# A nanobody interface on a Streptomyces acyl carrier protein

The surface covered by the binder comprised a largely nonpolar helix of the target, a Streptomyces acyl carrier protein, and the long loop after it, rich in proline and glycine. Acidic residues lay at both ends of the helix. The binder was a nanobody of 114 residues.

Target sequence: MTDQPLVARLEALLRDHFEIAPEAVRPEATFRELEIDSLAMAEILAILEDEDGISLPPTLPGLGGDTTLADGFRIIAEAAAQPQGETAGAAR

Starting nanobody: QVQLVETGGGLVQPGGSLRLSCTASGFTVSDAFMTWYRQAPGKQRELVAVIEPISGRTNYTDSVRGRFTISRDNTKNMVYLQMNSLKPEDTAVYYCNVAGGSSWGQGTQVTVSS

Predicted starting complex, target first:
């Protein structure tokens, strides 16, 4: 339905780079449950910036080991789609 | 604007210690994945250590685990890397960075040599 190329990219990174079984990539699982630690998270963000040319803000509120995959992918995708971050709520 | 300034590098003998400092501006370090990277001549930049936002949990690559400690001082908006039991292979330019940002400082040179 709503295809997010970045979400698909993130899922591919989990499968291919971190070798997580596709069945374990569930929206309610947390990054910590999948053993995606803070080193892995930092690496994912660096790959997106380096290989995909994505610009992300320096802080991503709500993103951490206890974040669910659904929330984490949404946080990253929303931040990547809006360079100013907070302007989405106020049309200017 | 995001700015990161690394200091504290130098020449040290094997087995020695150094403490690197990173001064951050334009964002709050406690809200970010703060990282240390290093790059030796002719090699790719490699992630060394990370401290999570909020909780402050830390993690390290295997080559430095047990020898290096990342920490932060939220009141000064600074991040540190304490490096102990230094080895010649730790020789590199060290960079502080923020995960999700593309702002790299000049780095600070660490040279471990007898």
């Amino acid at each position: 339905m709503t295809d997010q190329p970045l979400v698909a990219r993130l899922e591919a990174l989990l499968r291919d780079h971190f070798e997580i079984a596709p069945e374990a990539v569930r929206p309610e699982a947390t990054f910590r449950e999948l053993e995606i630690d803070s080193l892995a998270m930092a690496e994912i963000l660096a790959i997106l910036e380096d290989e995909d040319g994505i610009s992300l803000p320096p802080t991503l509120p709500g993103l951490g080991g206890d974040t669910t995959l659904a929330d984490g992918f949404r946080i990253i995708a929303e931040a990547a789609a809006q360079p100013q971050g907070e302007t989405a709520g106020a049309a200017r | 604007q995001v700015q990161l300034v690394e200091t504290g590098g130098g020449l040290v003998q094997p087995g020695g210690s150094l403490r690197l400092s990173c001064t951050a501006s334009g964002f709050t370090v406690s809200d970010a994945f703060m990282t240390w990277y290093r790059q030796a001549p002719g090699k790719q930049r490699e992630l060394v250590a990370v401290i999570e936002p909020i909780s402050g949990r830390t993690n390290y690559t295997d080559s430095v685990r047990g020898r290096f400690t990342i920490s932060r001082d939220n009141t000064k908006n600074m991040v540190y890397l304490q490096m102990n039991s230094l080895k010649p292979e730790d020789t590199a330019v060290y960079y502080c960075n923020v995960a999700g940002g593309s702002s790299w400082g000049q780095g600070t040179q660490v040279t471990v040599s007898s």

All structures and binding outcomes were computed, and none was measured. Residues are numbered sequentially along each chain, not by an antibody scheme. Every mutation was made in the nanobody, and each trial was compared with the parent, the best design up to that point.

## CDR2 and its neighbours at the start of the helix

In trial 1, P53->S + G100->N was predicted to bind more weakly. In the parent, binder P53 had only grazed target L63, and binder G100 had lain loosely against target L45, E49 and L56 to P58. The variant could not be placed with confidence, so its contacts were unknown and neither mutation could be singled out.

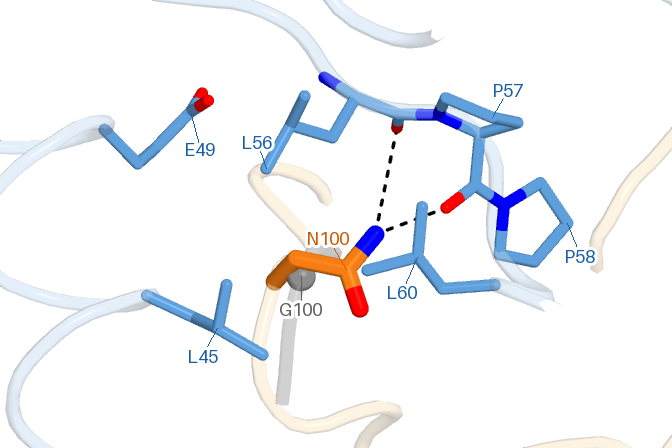
G100->N is shown near target L45, E49, L56, P57, P58 and L60, with the old side chain in gray, the new one in orange and target residues in blue. Each close-up shows one of several predicted models, with close polar atoms joined by dashes; the text goes by what most predictions agree on, which may be fewer bonds.

Trial 2, N59->E in CDR2, left predicted binding about the same and was not kept. The asparagine had hydrogen-bonded to target D37 and packed against target L39. Glutamate lost both contacts and rested against D37, bringing two negative charges together. The contacts did not explain why this was tolerated.

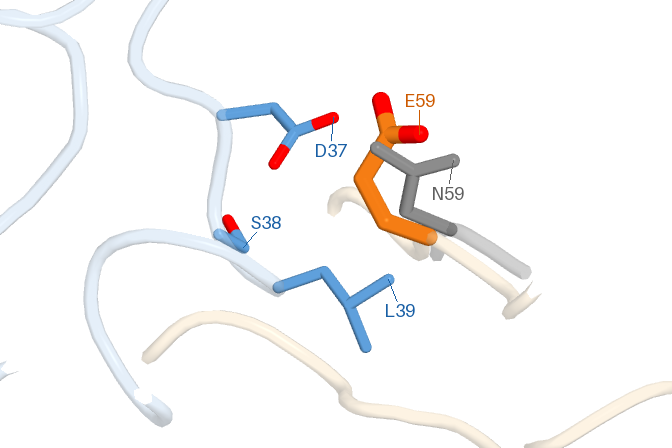
N59->E is shown with target D37, S38 and L39.

With V50->A, trial 3 was predicted to bind more tightly and became the parent. Alanine kept the valine's packing against target S38 and L39 and added a backbone hydrogen bond to S38. Binder N59 gained contacts with target D37 and S38, and binder G101 formed a backbone hydrogen bond with target L56. The smaller side chain probably let CDR2 settle closer to the helix.

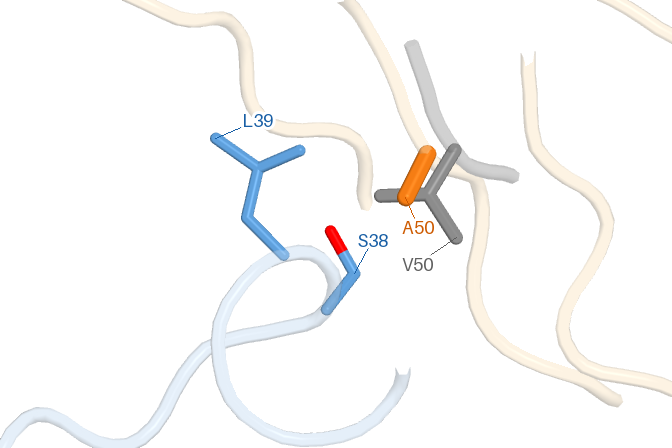
V50->A is shown with target S38 and L39.

Trial 4 combined F27->A + T58->S and was predicted to bind worse. In CDR1, the phenylalanine had covered target P58 and T59, whereas alanine reached only P58. Binder position 58 scarcely met target S38 with either side chain. Although binder R57 gained a salt bridge to target D66, binder G101 lost its hydrogen bonds to target E49 and L56. Removal of the ring was the likelier cause, but it was not tested alone.

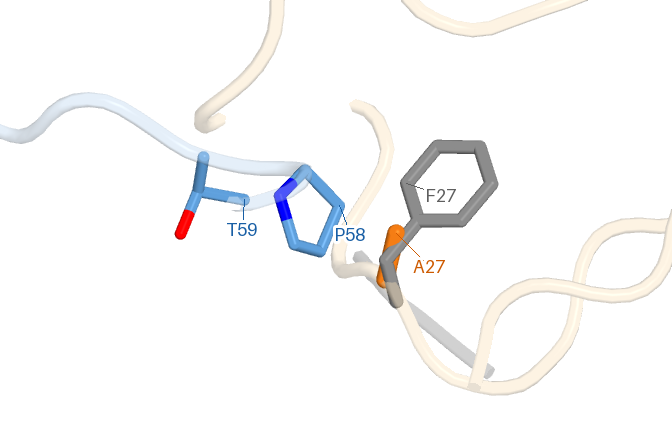
F27->A is shown with target P58 and T59.

For trial 5, E52->D + N59->Y, the prediction was much weaker binding, and no reliable pose emerged. Binder E52 had been only marginally in contact, while N59 had engaged target D37, S38 and L39. A bulky ring may not have fitted that close arrangement, although the pair left the cause open.

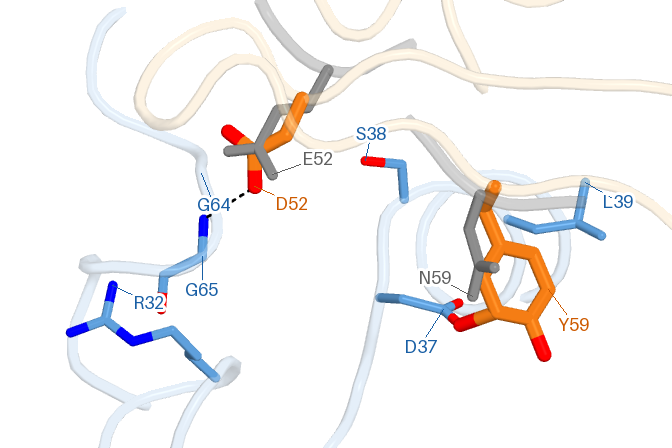
N59->Y and E52->D are shown with target R32, D37, S38, L39, G64 and G65.

## The helix face and the loop beside it

In trial 6, E52->D + G101->K was predicted to bind better, and both mutations were carried forward. Where glutamate had made little contact, the shorter aspartate packed against target G64 and hydrogen-bonded to the backbone of G65. Glycines leave the main chain accessible to such a polar group. Binder F33 and I54 also gained packing on this loop. In CDR3, lysine replaced the glycine's backbone bonds to target E49 and L56 with hydrogen bonds to target S55 and the L56 backbone. Since E52->D was accommodated here, tyrosine became the main suspect in trial 5.

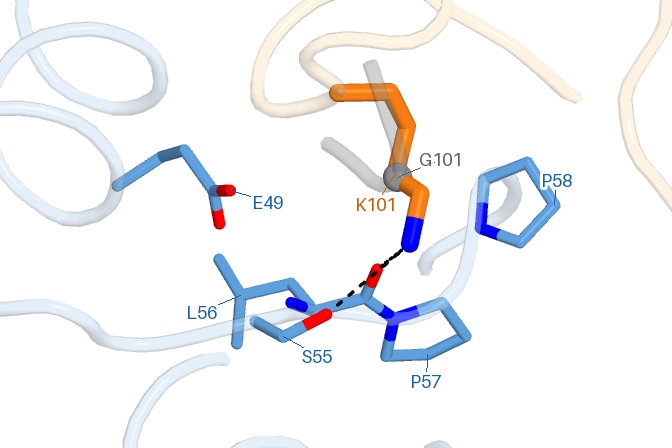
G101->K is shown with target E49, S55, L56, P57 and P58.

T35->Y, in trial 7, was predicted to bind far more weakly. The CDR1 threonine had just brushed target A42, and the variant yielded no dependable model of the complex. There was probably too little room against the helix for an aromatic ring.

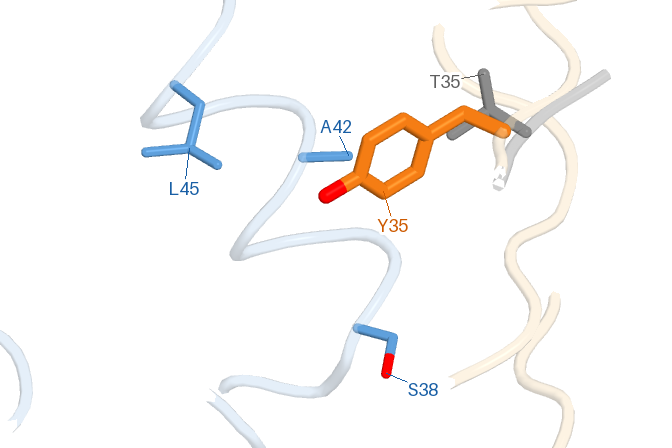
T35->Y is shown with target S38, A42 and L45.

Trial 8 introduced G100->E and was predicted to bind much worse, again without a trustworthy pose. The glycine had lain near target L45, A46 and E49. Glutamate would have brought bulk and charge to a mostly nonpolar patch beside another acid, and either might have been unfavourable.

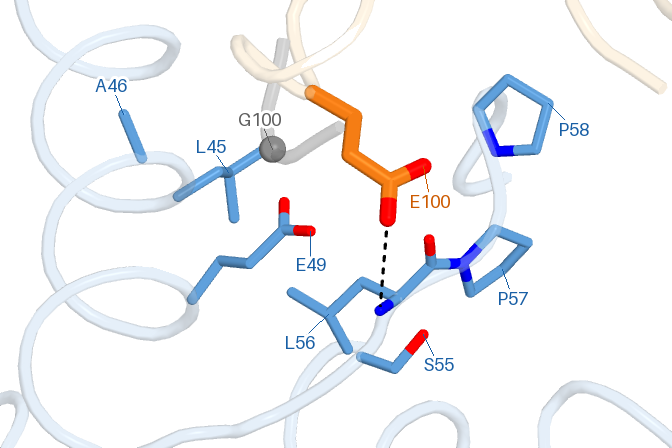
G100->E is shown with target L45, A46, E49, S55, L56, P57 and P58.

Far weaker binding was predicted for trial 9, F33->M + A50->S. Binder F33 had bridged helix and loop through target S38, M41, L63 and G64, and A50 had fitted against target S38 and L39. The pair exchanged a rigid ring for a flexible chain and added a hydroxyl beside a leucine. With the pose uncertain, their effects could not be separated.

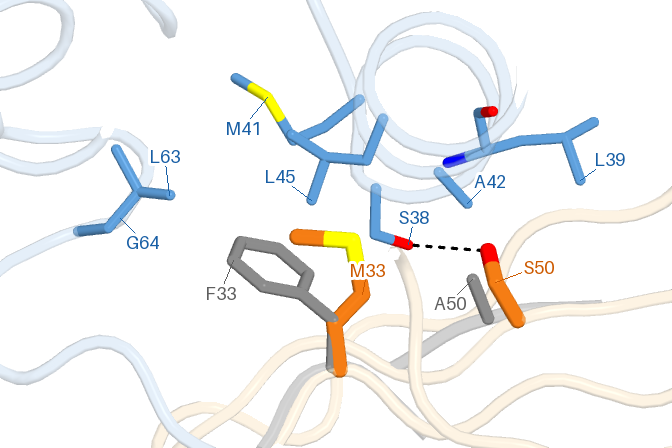
F33->M and A50->S are shown with target S38, L39, M41, A42, L45, L63 and G64.

In trial 10, F33->L + D52->E was predicted to bind worse. Leucine packed against target M41 and A42 but lost the ring's contacts with S38, L63 and G64, and binder I54 lost its packing on the loop. Glutamate preserved the aspartate's contacts with target G64 and G65. This pointed towards the missing ring, without isolating it.

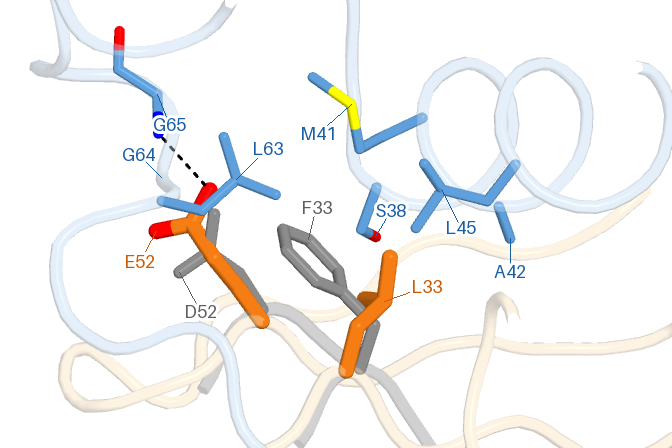
F33->L and D52->E are shown with target S38, M41, A42, L45, L63, G64 and G65.

## The middle and ends of the helix

Trial 11, A99->Y in CDR3, was predicted to bind about as well as the parent, which was retained. Alanine had packed against target A42. Tyrosine also reached target L45 and hydrogen-bonded to E49 and the backbones of L56 and P57, while binder K101 gained a salt bridge to E49. The position evidently had room, but the added contacts brought no predicted benefit.

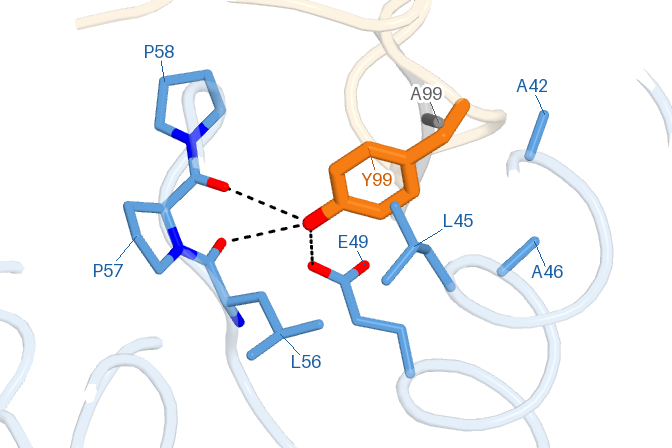
A99->Y is shown with target A42, L45, A46, E49, L56, P57 and P58.

With N59->K, trial 12 was predicted to bind far more weakly. Lysine still packed against target D37 and L39 and formed a salt bridge with D37, but the asparagine's hydrogen bonds to D37 and S38 were gone. As glutamate had been tolerated on an earlier parent, charge complementarity seemed a poor guide here.

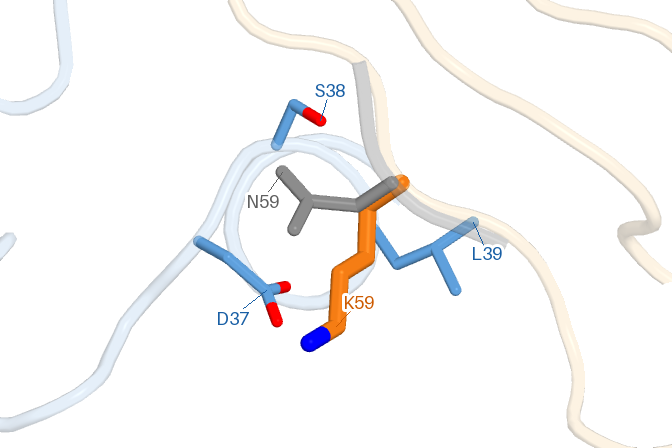
N59->K is shown with target D37, S38 and L39.

Trial 13 paired V98->I + A99->D, and the design was predicted to bind much worse. Binder V98 had packed against target P58, and A99 against target A42. No convincing pose was obtained. Given that tyrosine had fitted at 99, a charge against the helix was a more plausible problem than size there, though the larger isoleucine could also have contributed.

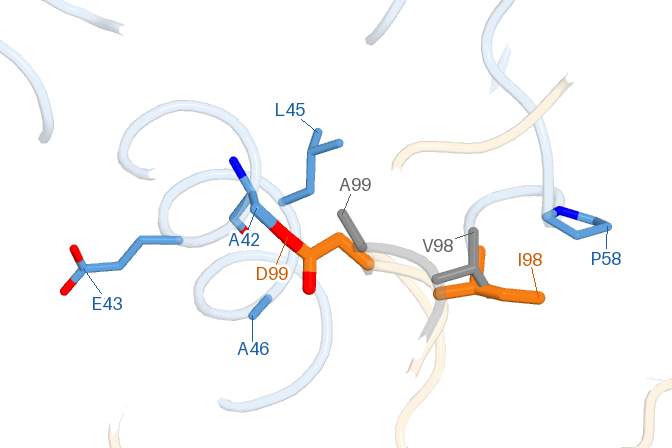
V98->I and A99->D are shown with target A42, E43, L45, A46 and P58.

For N59->L, trial 14, much weaker binding was predicted, and the binder's placement was uncertain. Leucine resembles asparagine in size, but its side chain cannot hydrogen-bond to target D37 or S38. Taken together, the variants suggested that this position suited an amide or carboxylate better than a hydrophobic or long basic group.

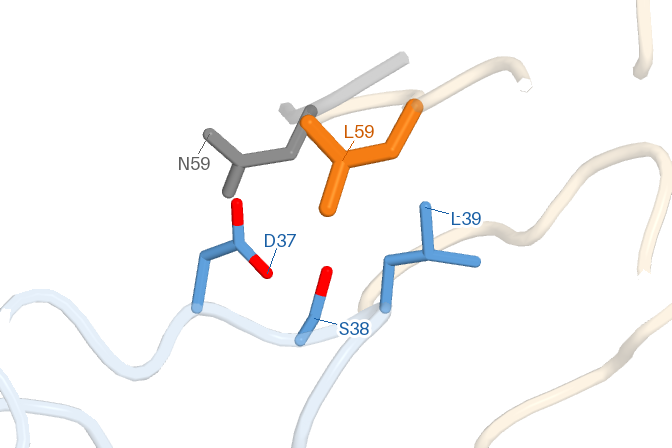
N59->L is shown with target D37, S38 and L39.

## The long loop and the interface rim

In trial 15, I54->L was predicted to bind far worse. The CDR2 isoleucine had packed against target G62 and L63, whereas leucine made no stable contact. Binder F33 and D52 also lost their contacts at target G64 and G65. Because the two side chains are isomers, the position of the branch probably mattered for holding this loop.

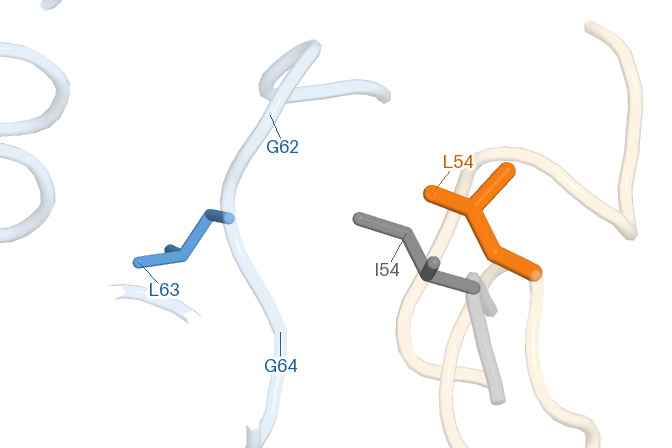
I54->L is shown with target G62, L63 and G64.

Trial 16, the reversion K101->G, left predicted binding essentially unchanged, and lysine stayed in the parent. Glycine lost the hydrogen bonds to target S55 and L56 and made no lasting contact. Those bonds therefore appeared dispensable, implying that E52->D had supplied most of the gain in trial 6.

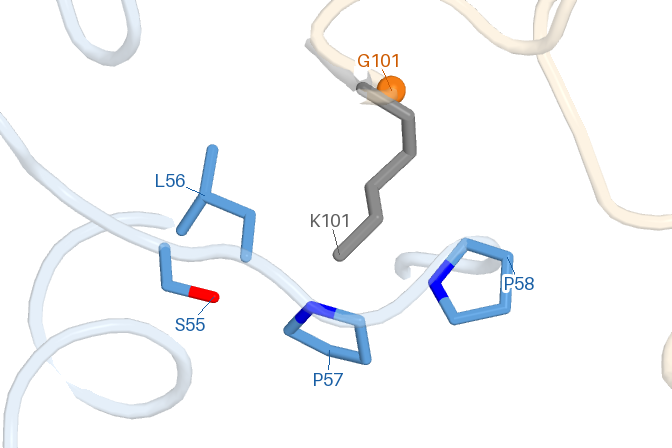
K101->G is shown with target S55, L56, P57 and P58.

G100->A, in trial 17, was predicted to bind more tightly and was carried forward. Glycine had barely met the helix, whereas alanine packed against target P58 and L60. Binder K101 also came to rest on P58, giving up its bond to the L56 backbone. A methyl group probably filled a small nonpolar space that was ill suited to the larger, polar asparagine and glutamate tried earlier.

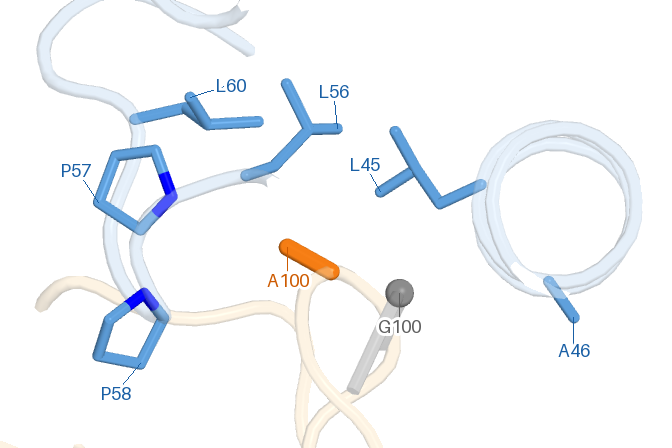
G100->A is shown with target L45, A46, L56, P57, P58 and L60.

Trial 18 made the mutation F27->Y and was predicted to bind much more weakly. Tyrosine covered target P58 and T59 as phenylalanine had, but binder A100 lost its packing on target P58 and L60, and K101 its packing on P58. The added hydroxyl may have disturbed the fit of the neighbouring CDR3.

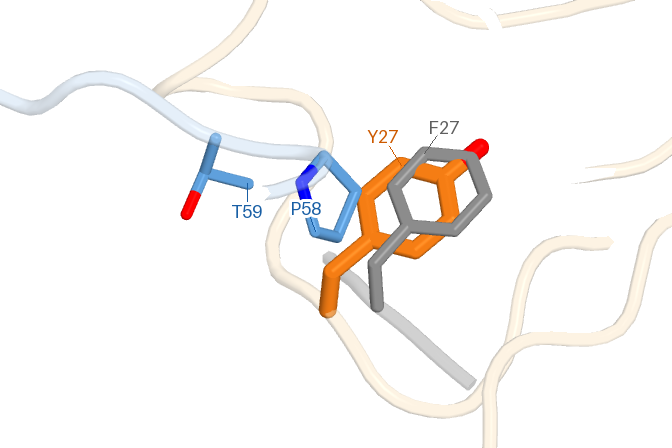
F27->Y is shown with target P58 and T59.

In trial 19, T35->I + R57->Y was predicted to bind far worse. Isoleucine packed against target A42, which threonine had only skimmed. Tyrosine kept the arginine's contact with target R32 and removed the like-charge pairing, but gave up the salt bridge to target D66. Binder F33, A50 and D52 each lost a contact too. Either the missing salt bridge or crowding at 35 could have been responsible.

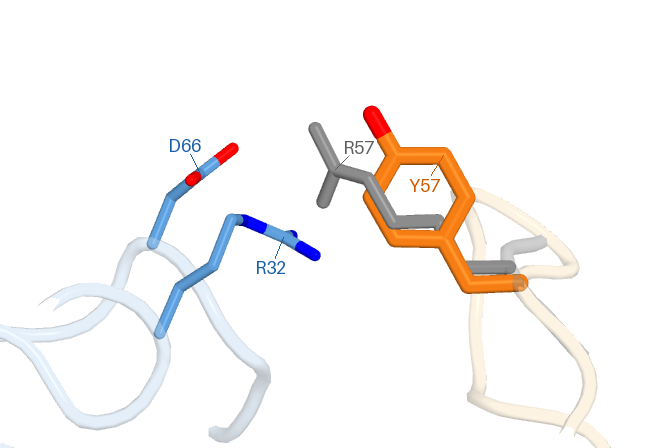
R57->Y is shown with target R32 and D66.

## What this target asks of a binder

The best design came from trial 17 and carried V50->A + E52->D + G100->A + G101->K. Its interface was modelled with confidence, and it was predicted to bind far better than the starting nanobody.

Final nanobody: QVQLVETGGGLVQPGGSLRLSCTASGFTVSDAFMTWYRQAPGKQRELVAAIDPISGRTNYTDSVRGRFTISRDNTKNMVYLQMNSLKPEDTAVYYCNVAAKSSWGQGTQVTVSS

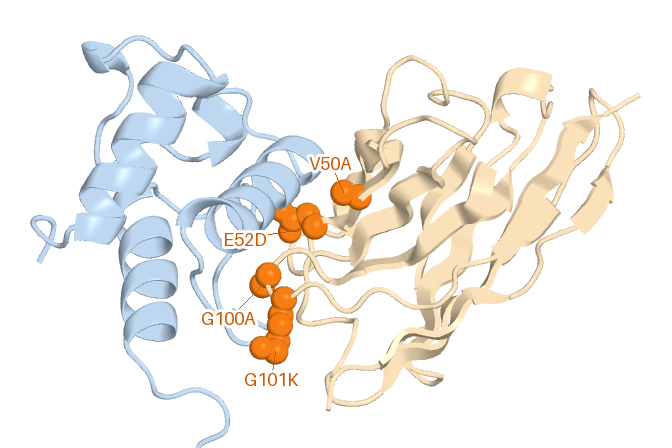
The whole final complex is shown with the target in pale blue, the binder in pale orange and the side chains that differ from the start as orange spheres.

The predictions favoured a close fit made with small side chains. At the start of the helix, target D37 to L39 was best served by alanine at binder position 50 and asparagine at 59. Target G62 to G65 suited isoleucine at 54 and aspartate at 52, and the patch around target P58 and L60 suited alanine at 100.

Phenylalanine was favoured at binder position 27, over target P58 and T59, and at 33, between helix and loop. Designs retaining R57, which paired with target D66, also fared better, although the evidence for F33 and R57 came only from paired mutations. Binder positions 99 and 101 were more permissive, accepting tyrosine and glycine respectively.

The predictions argued against bulk at binder position 35, large polar residues at 100, lysine, leucine and probably tyrosine at 59, and even the conservative mutations I54->L and F27->Y. An extra salt bridge or hydrogen bond was not enough to improve predicted binding. The favoured changes were small ones that appeared to seat the nanobody more closely against the helix and loop.